A phenylalanine on a surface loop marks one side of this site on a bacterial DsrE family protein. Beside it runs a helix rich in alanine and leucine, with strands beyond. An 86-residue minibinder was modelled against this surface.

Target: MDTDQHFGLQVIICSGRGACERAVAGFGLALAAAASGTKVVILLTMHGAEWAIKTNGNQVDVPGFSSIAEYIDLIQNHGGRIELCATCLENACMLQGVGDGKRELRDGIHQVGLTNAATRTEHVPTVTF

Starting binder: DSADEFKKLAAMIEAALKSGNFSADDVARMVQQLVQLIRDNGGDDEDFQEALKLLNALAKEFIKRQKKRAKKKKKNKDKKHHHHHH

The two are predicted to dock like this:
Amino acid sequence: MDTDQHFGLQVIICSGRGACERAVAGFGLALAAAASGTKVVILLTMHGAEWAIKTNGNQVDVPGFSSIAEYIDLIQNHGGRIELCATCLENACMLQGVGDGKRELRDGIHQVGLTNAATRTEHVPTVTF
Amino acid sequence: DSADEFKKLAAMIEAALKSGNFSADDVARMVQQLVQLIRDNGGDDEDFQEALKLLNALAKEFIKRQKKRAKKKKKNKDKKHHHHHH
């Protein structure tokens, strides 16, 4: 049985800690969509994979906005799905410089290949940050 | 042209915030409008960033209102259910 969820919006986040303002913009849009009833999927890819690491984004990076960790919690509480590019995970772990399993992912992150995102963009409105 | 569209959307969102008069459908419609503008024009415009900042504020206010309403409903139910066996 195909478990394809019917998403109304895909938000791809390529921006990491070097571009916090853009990353926050993407999470903010995803939250607005999820809170108002849209089925949202976020794909963390490239530098955006950094946000999947549990120790990242726990502080307020952009004044006047919530922390990325708070956005993630709120999005998930509103039924949003957060996916992580499996290829990009290794890069995020290297950027952390943490070995030994201290590179813990946030709860509820789904590791996927980029083929899923490519297929989805054919049928789901997609924006990239 | 696209800057005008982002400005119009930002003004609409700001008006909703100031009035406090908005529904889930209003937020969803504003999200859809912003998504469409981003897809048509890209997302590097200053006016896009302002519209997005305002939309984020609106969504957070909407969520705050949802939590407040849900908490009040739960509190009232708890009071009703606690009296029946004493």
């Amino acid at each position: 049985m195909d478990t394809d969820q019917h998403f109304g919006l895909q938000v791809i986040i390529c921006s990491g800690r070097g571009a916090c303002e853009r990353a926050v913009a993407g999470f903010g849009l995803a939250l607005a969509a999820a809170a108002s009833g849209t089925k949202v999927v976020i794909l963390l890819t490239m530098h955006g994979a950094e946000w999947a690491i549990k120790t990242n984004g726990n502080q307020v990076d952009v004044p006047g906005f919530s922390s990325i960790a708070e956005y993630i919690d709120l999005i998930q509480n509103h039924g949003g799905r957060i996916e992580l590019c499996a290829t990009c995970l290794e890069n995020a772990c290297m950027l952390q410089g943490v070995g030994d399993g201290k590179r813990e992912l946030r709860d509820g992150i789904h590791q996927v290949g980029l083929t899923n995102a490519a297929t989805r963009t054919e049928h789901v409105p997609t924006v990239t940050f | 042209d696209s800057a005008d569209e982002f400005k119009k959307l930002a003004a609409m969102i700001e008006a909703a915030l100031k009035s406090g008069n908005f529904s889930a459908d209003d937020v969803a419609r504003m999200v859809q409008q912003l998504v469409q503008l981003i897809r048509d024009n890209g997302g590097d415009d200053e006016d896009f960033q302002e519209a997005l900042k305002l939309l984020n504020a609106l969504a957070k206010e909407f969520i705050k209102r949802q939590k407040k309403r849900a908490k009040k409903k739960k509190k009232n139910k708890d009071k009703k259910h606690h009296h029946h066996h004493h």

All structures and outcomes were computed, with a prediction of the interface standing in for any experiment. The binder faced the target with its second and third helices. Every mutation was made in the binder, on the best design so far, called the baseline.

The first design put arginine in place of Ala28, which grazed the target's Ser36 from the second helix. It scored above the start and became the baseline. Arg28 hydrogen-bonded to the backbone of Ser36, suggesting that a longer polar side chain suited this edge.

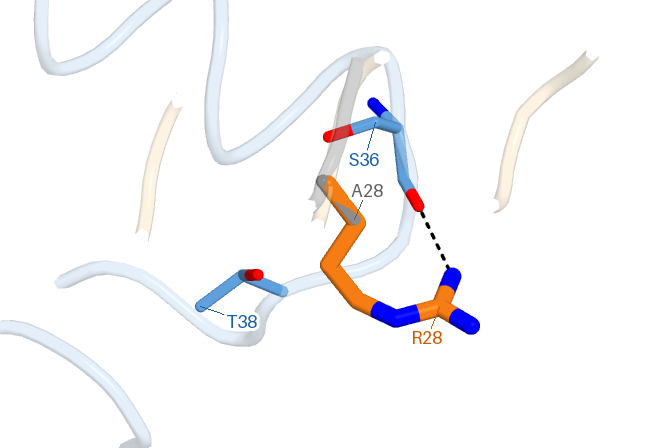
Arginine in place of Ala28 near the target's Ser36 and Thr38, with the old side chain gray, the new one orange and target residues blue. Dashes in these pictures mark polar contacts in a single prediction; the text goes by what most predictions agree on, which may be fewer bonds.

Next came alanine in place of Val31, which rested on the target's Ala32 and Ala33, and glycine in place of Asn76, which had no lasting contact. The pair was predicted to be tolerated but was not kept. Ala31 only brushed the target's Leu29 and Ala33, so close packing here seemed dispensable.

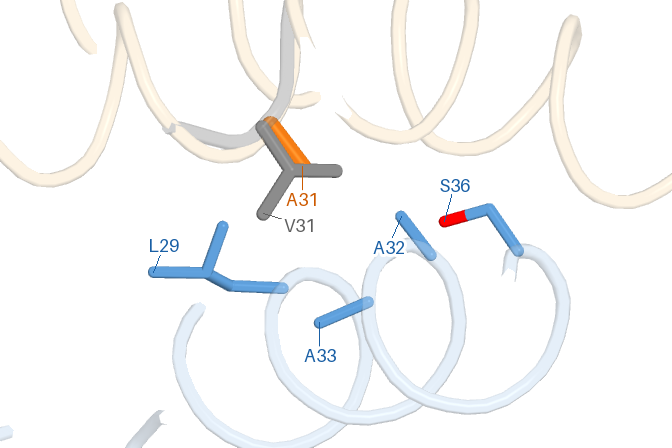
Alanine in place of Val31, with the target's Leu29, Ala32, Ala33 and Ser36.

Another design combined isoleucine in place of Leu34, which skimmed the target's Leu29, with phenylalanine in place of Ala59, which lay against the target's Ala32. It scored far below the baseline. Ile34 packed on Leu29 and Phe59 spread over the target's Leu31, Ala32 and Ala35, but binder residues 35, 56 and 60 lost contacts. The ring may have wedged the helices apart, though neither mutation was tested alone.

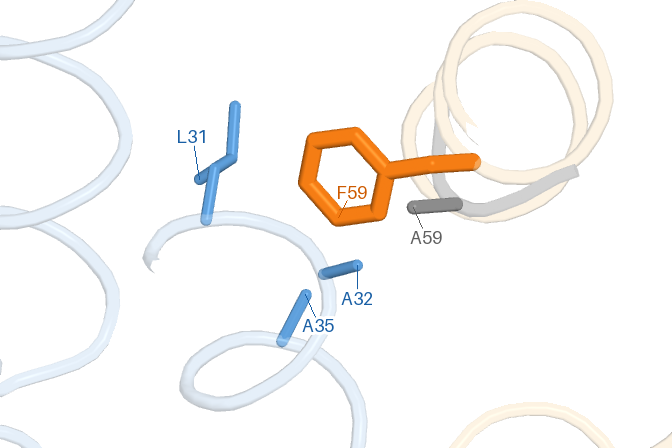
Phenylalanine in place of Ala59, with the target's Leu31, Ala32 and Ala35.

Glycine in place of Ala51 altered a third-helix position with no steady hold on the target. This was predicted to diminish binding. Glycine made no contact either, so its flexibility may have weakened the helix.

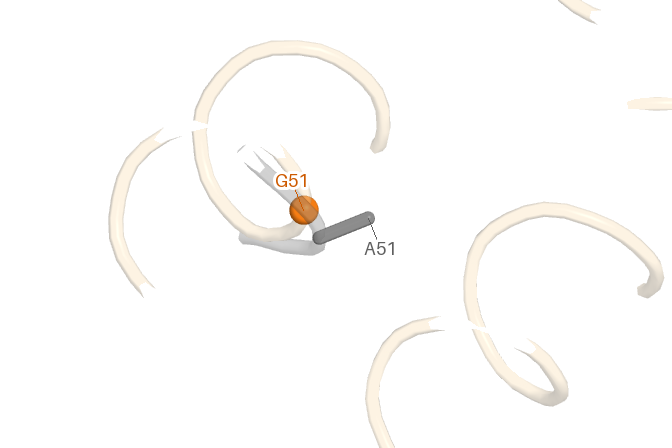
Glycine in place of Ala51, with no target residue near enough to draw.

Isoleucine in place of Lys60, which hydrogen-bonded to the target's Ser66, was paired with tyrosine in place of Phe62, which leaned on the target's Ala35. The design scored level with the baseline and was set aside. Ile60 hardly reached Ser66, while Tyr62 kept the Ala35 contact. The lysine's hydrogen bond apparently mattered little.

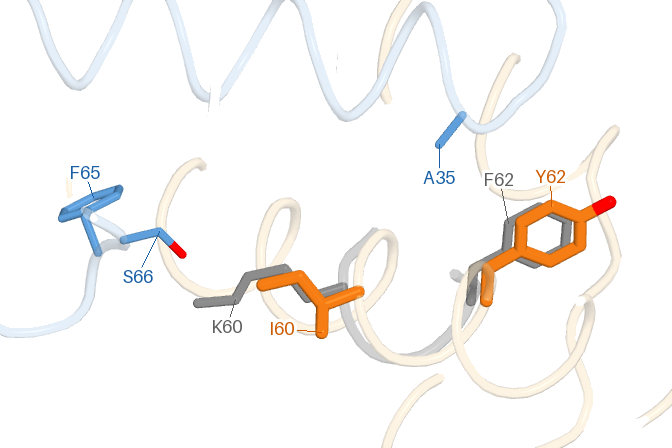
Isoleucine in place of Lys60 and tyrosine in place of Phe62, with the target's Ala35, Phe65 and Ser66.

Histidine in place of Leu52 changed a third-helix residue that touched the target's Ala25, Leu29 and loop phenylalanine, Phe65. The mutation was predicted to boost binding and joined the baseline. His52 kept Ala25 and Phe65 but left Leu29, and its flat ring may have fitted better beside Phe65. Elsewhere, the binder's Phe48 reached the target's Ala25 and its Gln66 hydrogen-bonded to the target's His78, while its Asn56 stopped packing on the target's Tyr71.

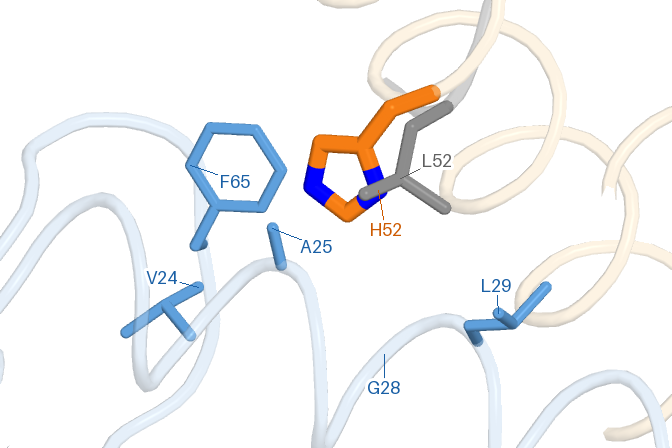
Histidine in place of Leu52, with the target's Ala25, Leu29 and Phe65.

Glutamine in place of Arg39 followed, where the arginine lay along the target's Pro125 and Val127. Predicted binding was about unchanged, and the baseline stood. Gln39 hydrogen-bonded to the backbone of the target's Thr126, perhaps making up for the lost packing.

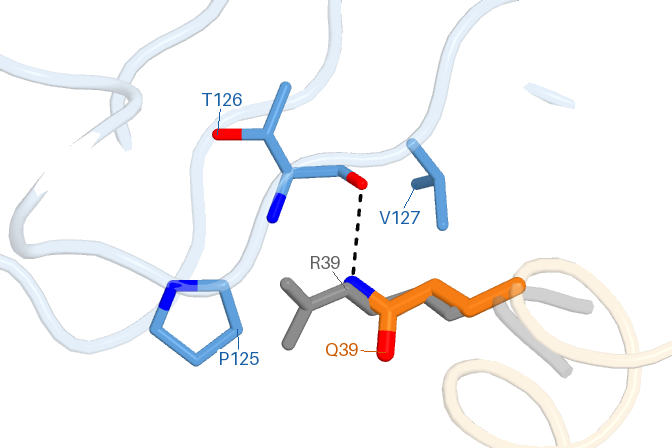
Glutamine in place of Arg39, with the target's Pro125, Thr126 and Val127.

Phenylalanine in place of Val35, which nestled against the target's Leu9 and Leu29, came with serine in place of Lys53, which covered the target's Phe65. Together they were predicted to be severely damaging. Phe35 kept Leu9 but traded Leu29 for the target's Pro125, Thr126 and Val127, and Ser53 scarcely met Phe65. An oversized ring, an uncovered Phe65 or both could have been responsible.

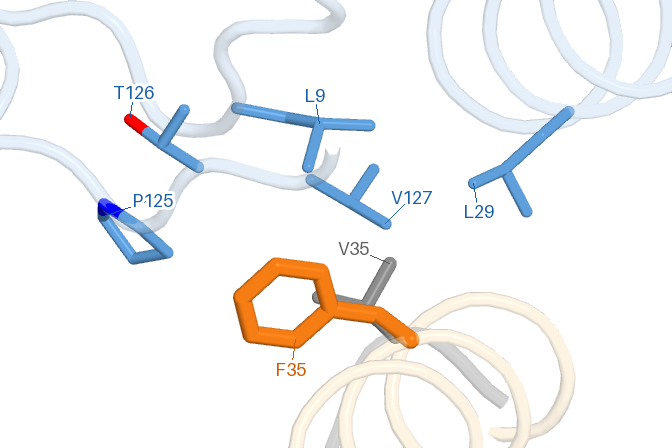
Phenylalanine in place of Val35, with the target's Leu9, Leu29, Pro125, Thr126 and Val127.

The next design had tyrosine in place of Asn56, which packed on the target's Phe65 and hydrogen-bonded to its Tyr71. It scored below the baseline. Tyr56 touched the target's Leu31, Phe65 and Tyr71 and hydrogen-bonded to Ser66, but the bond to Tyr71 was gone. A compact polar group probably fitted better.

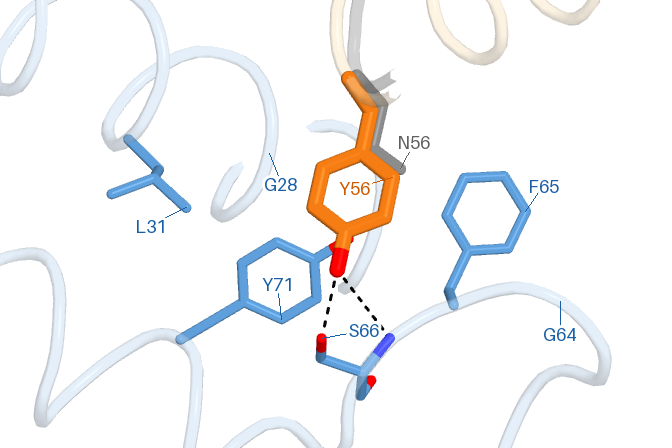
Tyrosine in place of Asn56, with the target's Leu31, Phe65, Ser66 and Tyr71.

Tryptophan in place of Asn56 probed the same spot by the target's Phe65 and Tyr71. It was predicted to diminish binding sharply. Trp56 packed on the same residues as the tyrosine but made no hydrogen bond, consistent with a growing cost for bulk and lost polar pairing.

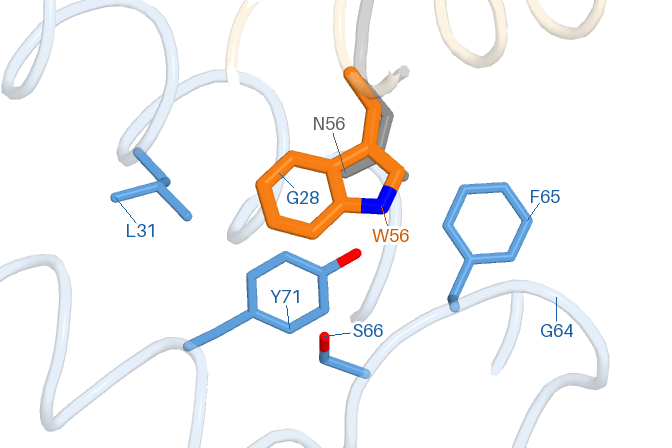
Tryptophan in place of Asn56, with the target's Leu31, Phe65 and Tyr71.

Glutamate in place of Ala59 returned to the position facing the target's Ala32. This design scored far below the baseline. The model could not place the binder reliably, leaving no contacts to interpret. Like phenylalanine, glutamate may have been too large, with the added cost of burying a charge.

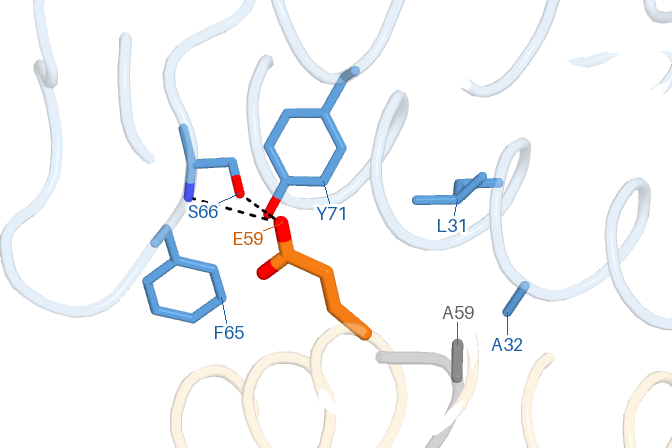
Glutamate in place of Ala59, with the target's Leu31, Ala32 and Tyr71.

One helical turn away came tryptophan in place of Leu55, which also sat on the target's Ala32. The mutation was predicted to be highly damaging. Trp55 left Ala32 for the target's Gly28 and Leu29, suggesting that the broad ring could not fit the leucine's space.

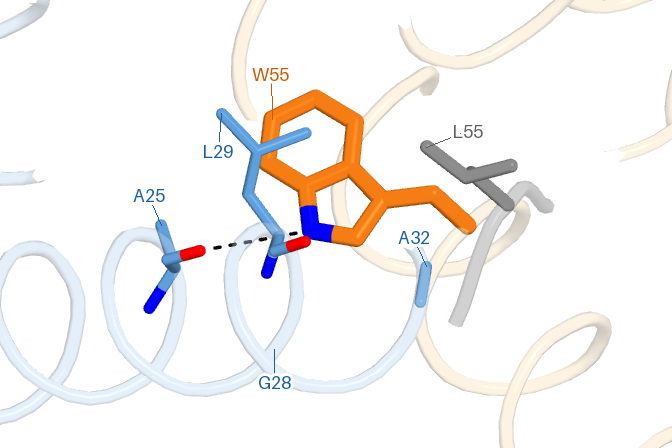
Tryptophan in place of Leu55, with the target's Gly28, Leu29 and Ala32.

Valine in place of Leu34, which lightly touched the target's Leu29, accompanied valine in place of Ile63, which spanned the target's Leu31, Ala35 and His78. The pair scored below the baseline. Val34 packed on Leu29, but Val63 retained only His78, and the binder's His52 lost the target's Phe65. Shorter reach at 63 was a plausible cause, though the change at 34 may have contributed.

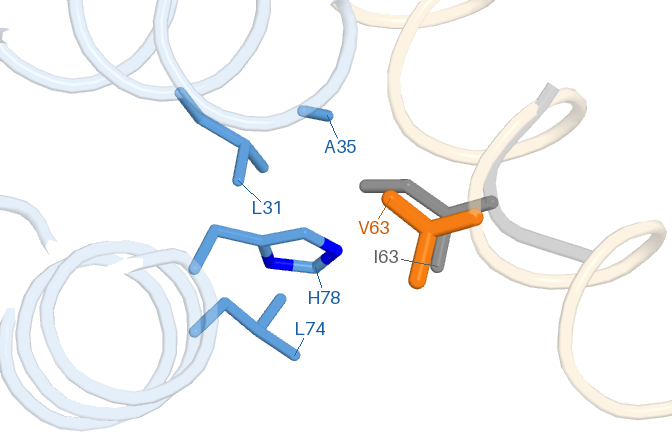
Valine in place of Ile63, with the target's Leu31, Ala35 and His78.

Asparagine in place of Arg28, by then only grazing the target's Ser36 and Thr38, was tried with tyrosine in place of Gly43, a loop residue just touching the target's Arg22. These were predicted to be tolerated and were not carried forward. Asn28 hydrogen-bonded to Ser36 and Thr38. Tyr43 packed on the target's Arg22, Thr128 and Phe129 and hydrogen-bonded to the first two. The contacts did not explain the absence of a gain.

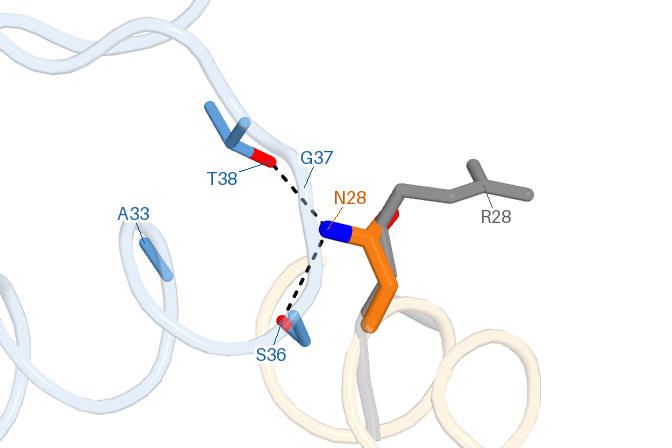
Asparagine in place of Arg28, with the target's Ser36 and Thr38.

Glutamate in place of Val27 changed a second-helix residue seated on the target's Ser36. Binding was predicted to diminish greatly. No trustworthy arrangement of the complex emerged, possibly because a long, charged side chain could not occupy such a close contact.

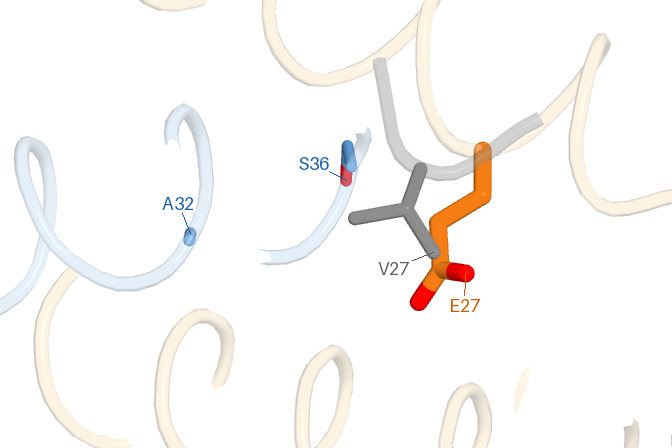
Glutamate in place of Val27, with the target's Ala32 and Ser36.

Phenylalanine in place of Val35 was then combined with phenylalanine in place of Arg39. The old residues touched the target's Leu9 and Leu29, and its Pro125 and Val127, respectively. The design scored far below the baseline, and the binder's placement was uncertain. Both designs with Phe35 had fared badly, pointing to crowding there without isolating it.

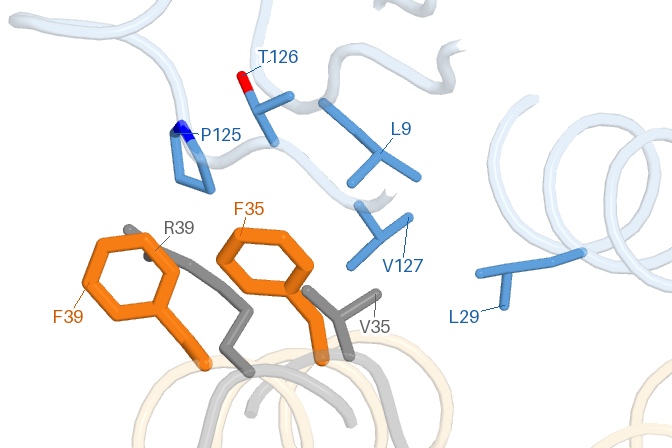
Phenylalanine in place of both Val35 and Arg39, with the target's Leu9, Leu29, Pro125 and Val127.

Phenylalanine in place of Leu55 revisited the contact with the target's Ala32. It was predicted to be very damaging. Phe55 still packed on Ala32, so the contacts offered little explanation. As with tryptophan, a rigid ring may have fitted less well than leucine.

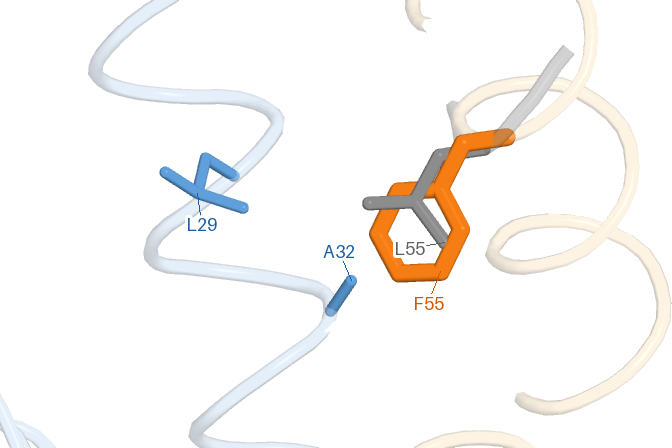
Phenylalanine in place of Leu55, with the target's Leu29 and Ala32.

Arginine in place of Lys53, which lay on the target's Phe65, came with methionine in place of Lys60, by then only brushing the target's Gly64, Phe65, Ser66 and Tyr71. The pair was predicted to be advantageous and became the baseline. Arg53 covered Gly64 and Phe65, while Met60 packed on the target's Leu31, Tyr71 and Leu74. The binder's His52 gained the target's Leu29 and Phe129, and its Asn56 hydrogen-bonded to the Gly64 backbone. Flexible methionine may have reached a hydrophobic patch that branched isoleucine had missed, but the credit could not be divided between the mutations.

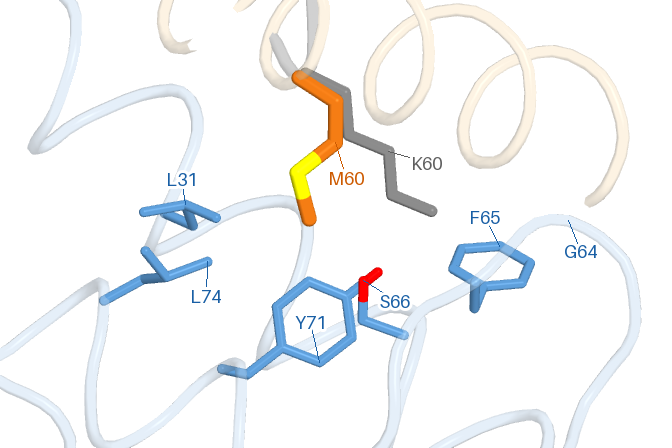
Methionine in place of Lys60, with the target's Leu31, Tyr71 and Leu74.

That design, carrying Arg28, His52, Arg53 and Met60, was the best overall. It scored far above the start, with a confidently predicted interface.

Final binder: DSADEFKKLAAMIEAALKSGNFSADDVRRMVQQLVQLIRDNGGDDEDFQEAHRLLNALAMEFIKRQKKRAKKKKKNKDKKHHHHHH

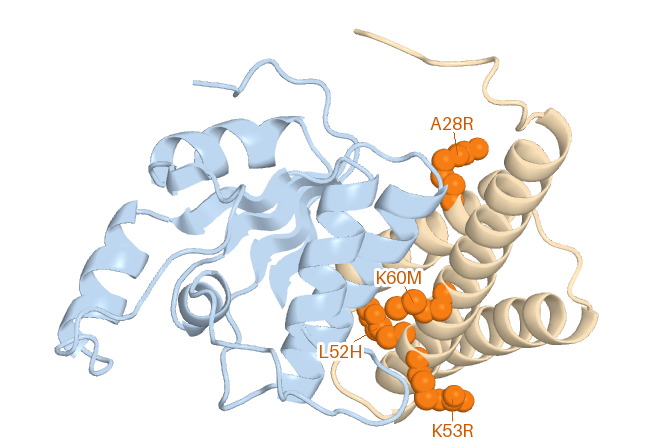
The final complex, with the target pale blue, the binder pale orange and side chains that differ from the start as orange spheres.

The predictions favored a close fit of small and aliphatic side chains along the target's alanine-rich helix: the binder's Val27 on Ser36, Leu55 and Ala59 on Ala32, Val35 on Leu9 and Leu29, and Ile63 across Leu31, Ala35 and His78. Around the target's Phe65 and Tyr71, they favored the binder's His52, a compact hydrogen-bonding Asn56, and the long side chains of Arg53 and Met60 together. The edges were more permissive, with a polar residue favored at binder position 28 and alternatives tolerated at 31, 39, 43 and 62. The binder's Asp44 salt bridge to the target's Arg22 and its Phe48 contact with the target's Phe129 remained but were never tested.

The predictions argued against glutamate at binder positions 27 and 59, large aromatic rings at 55 and 56, and glycine at helical position 51. Less certainly, they disfavored rings at 35 and 59 and a shorter side chain at 63. Added contacts often failed to help, and fit appeared to matter more.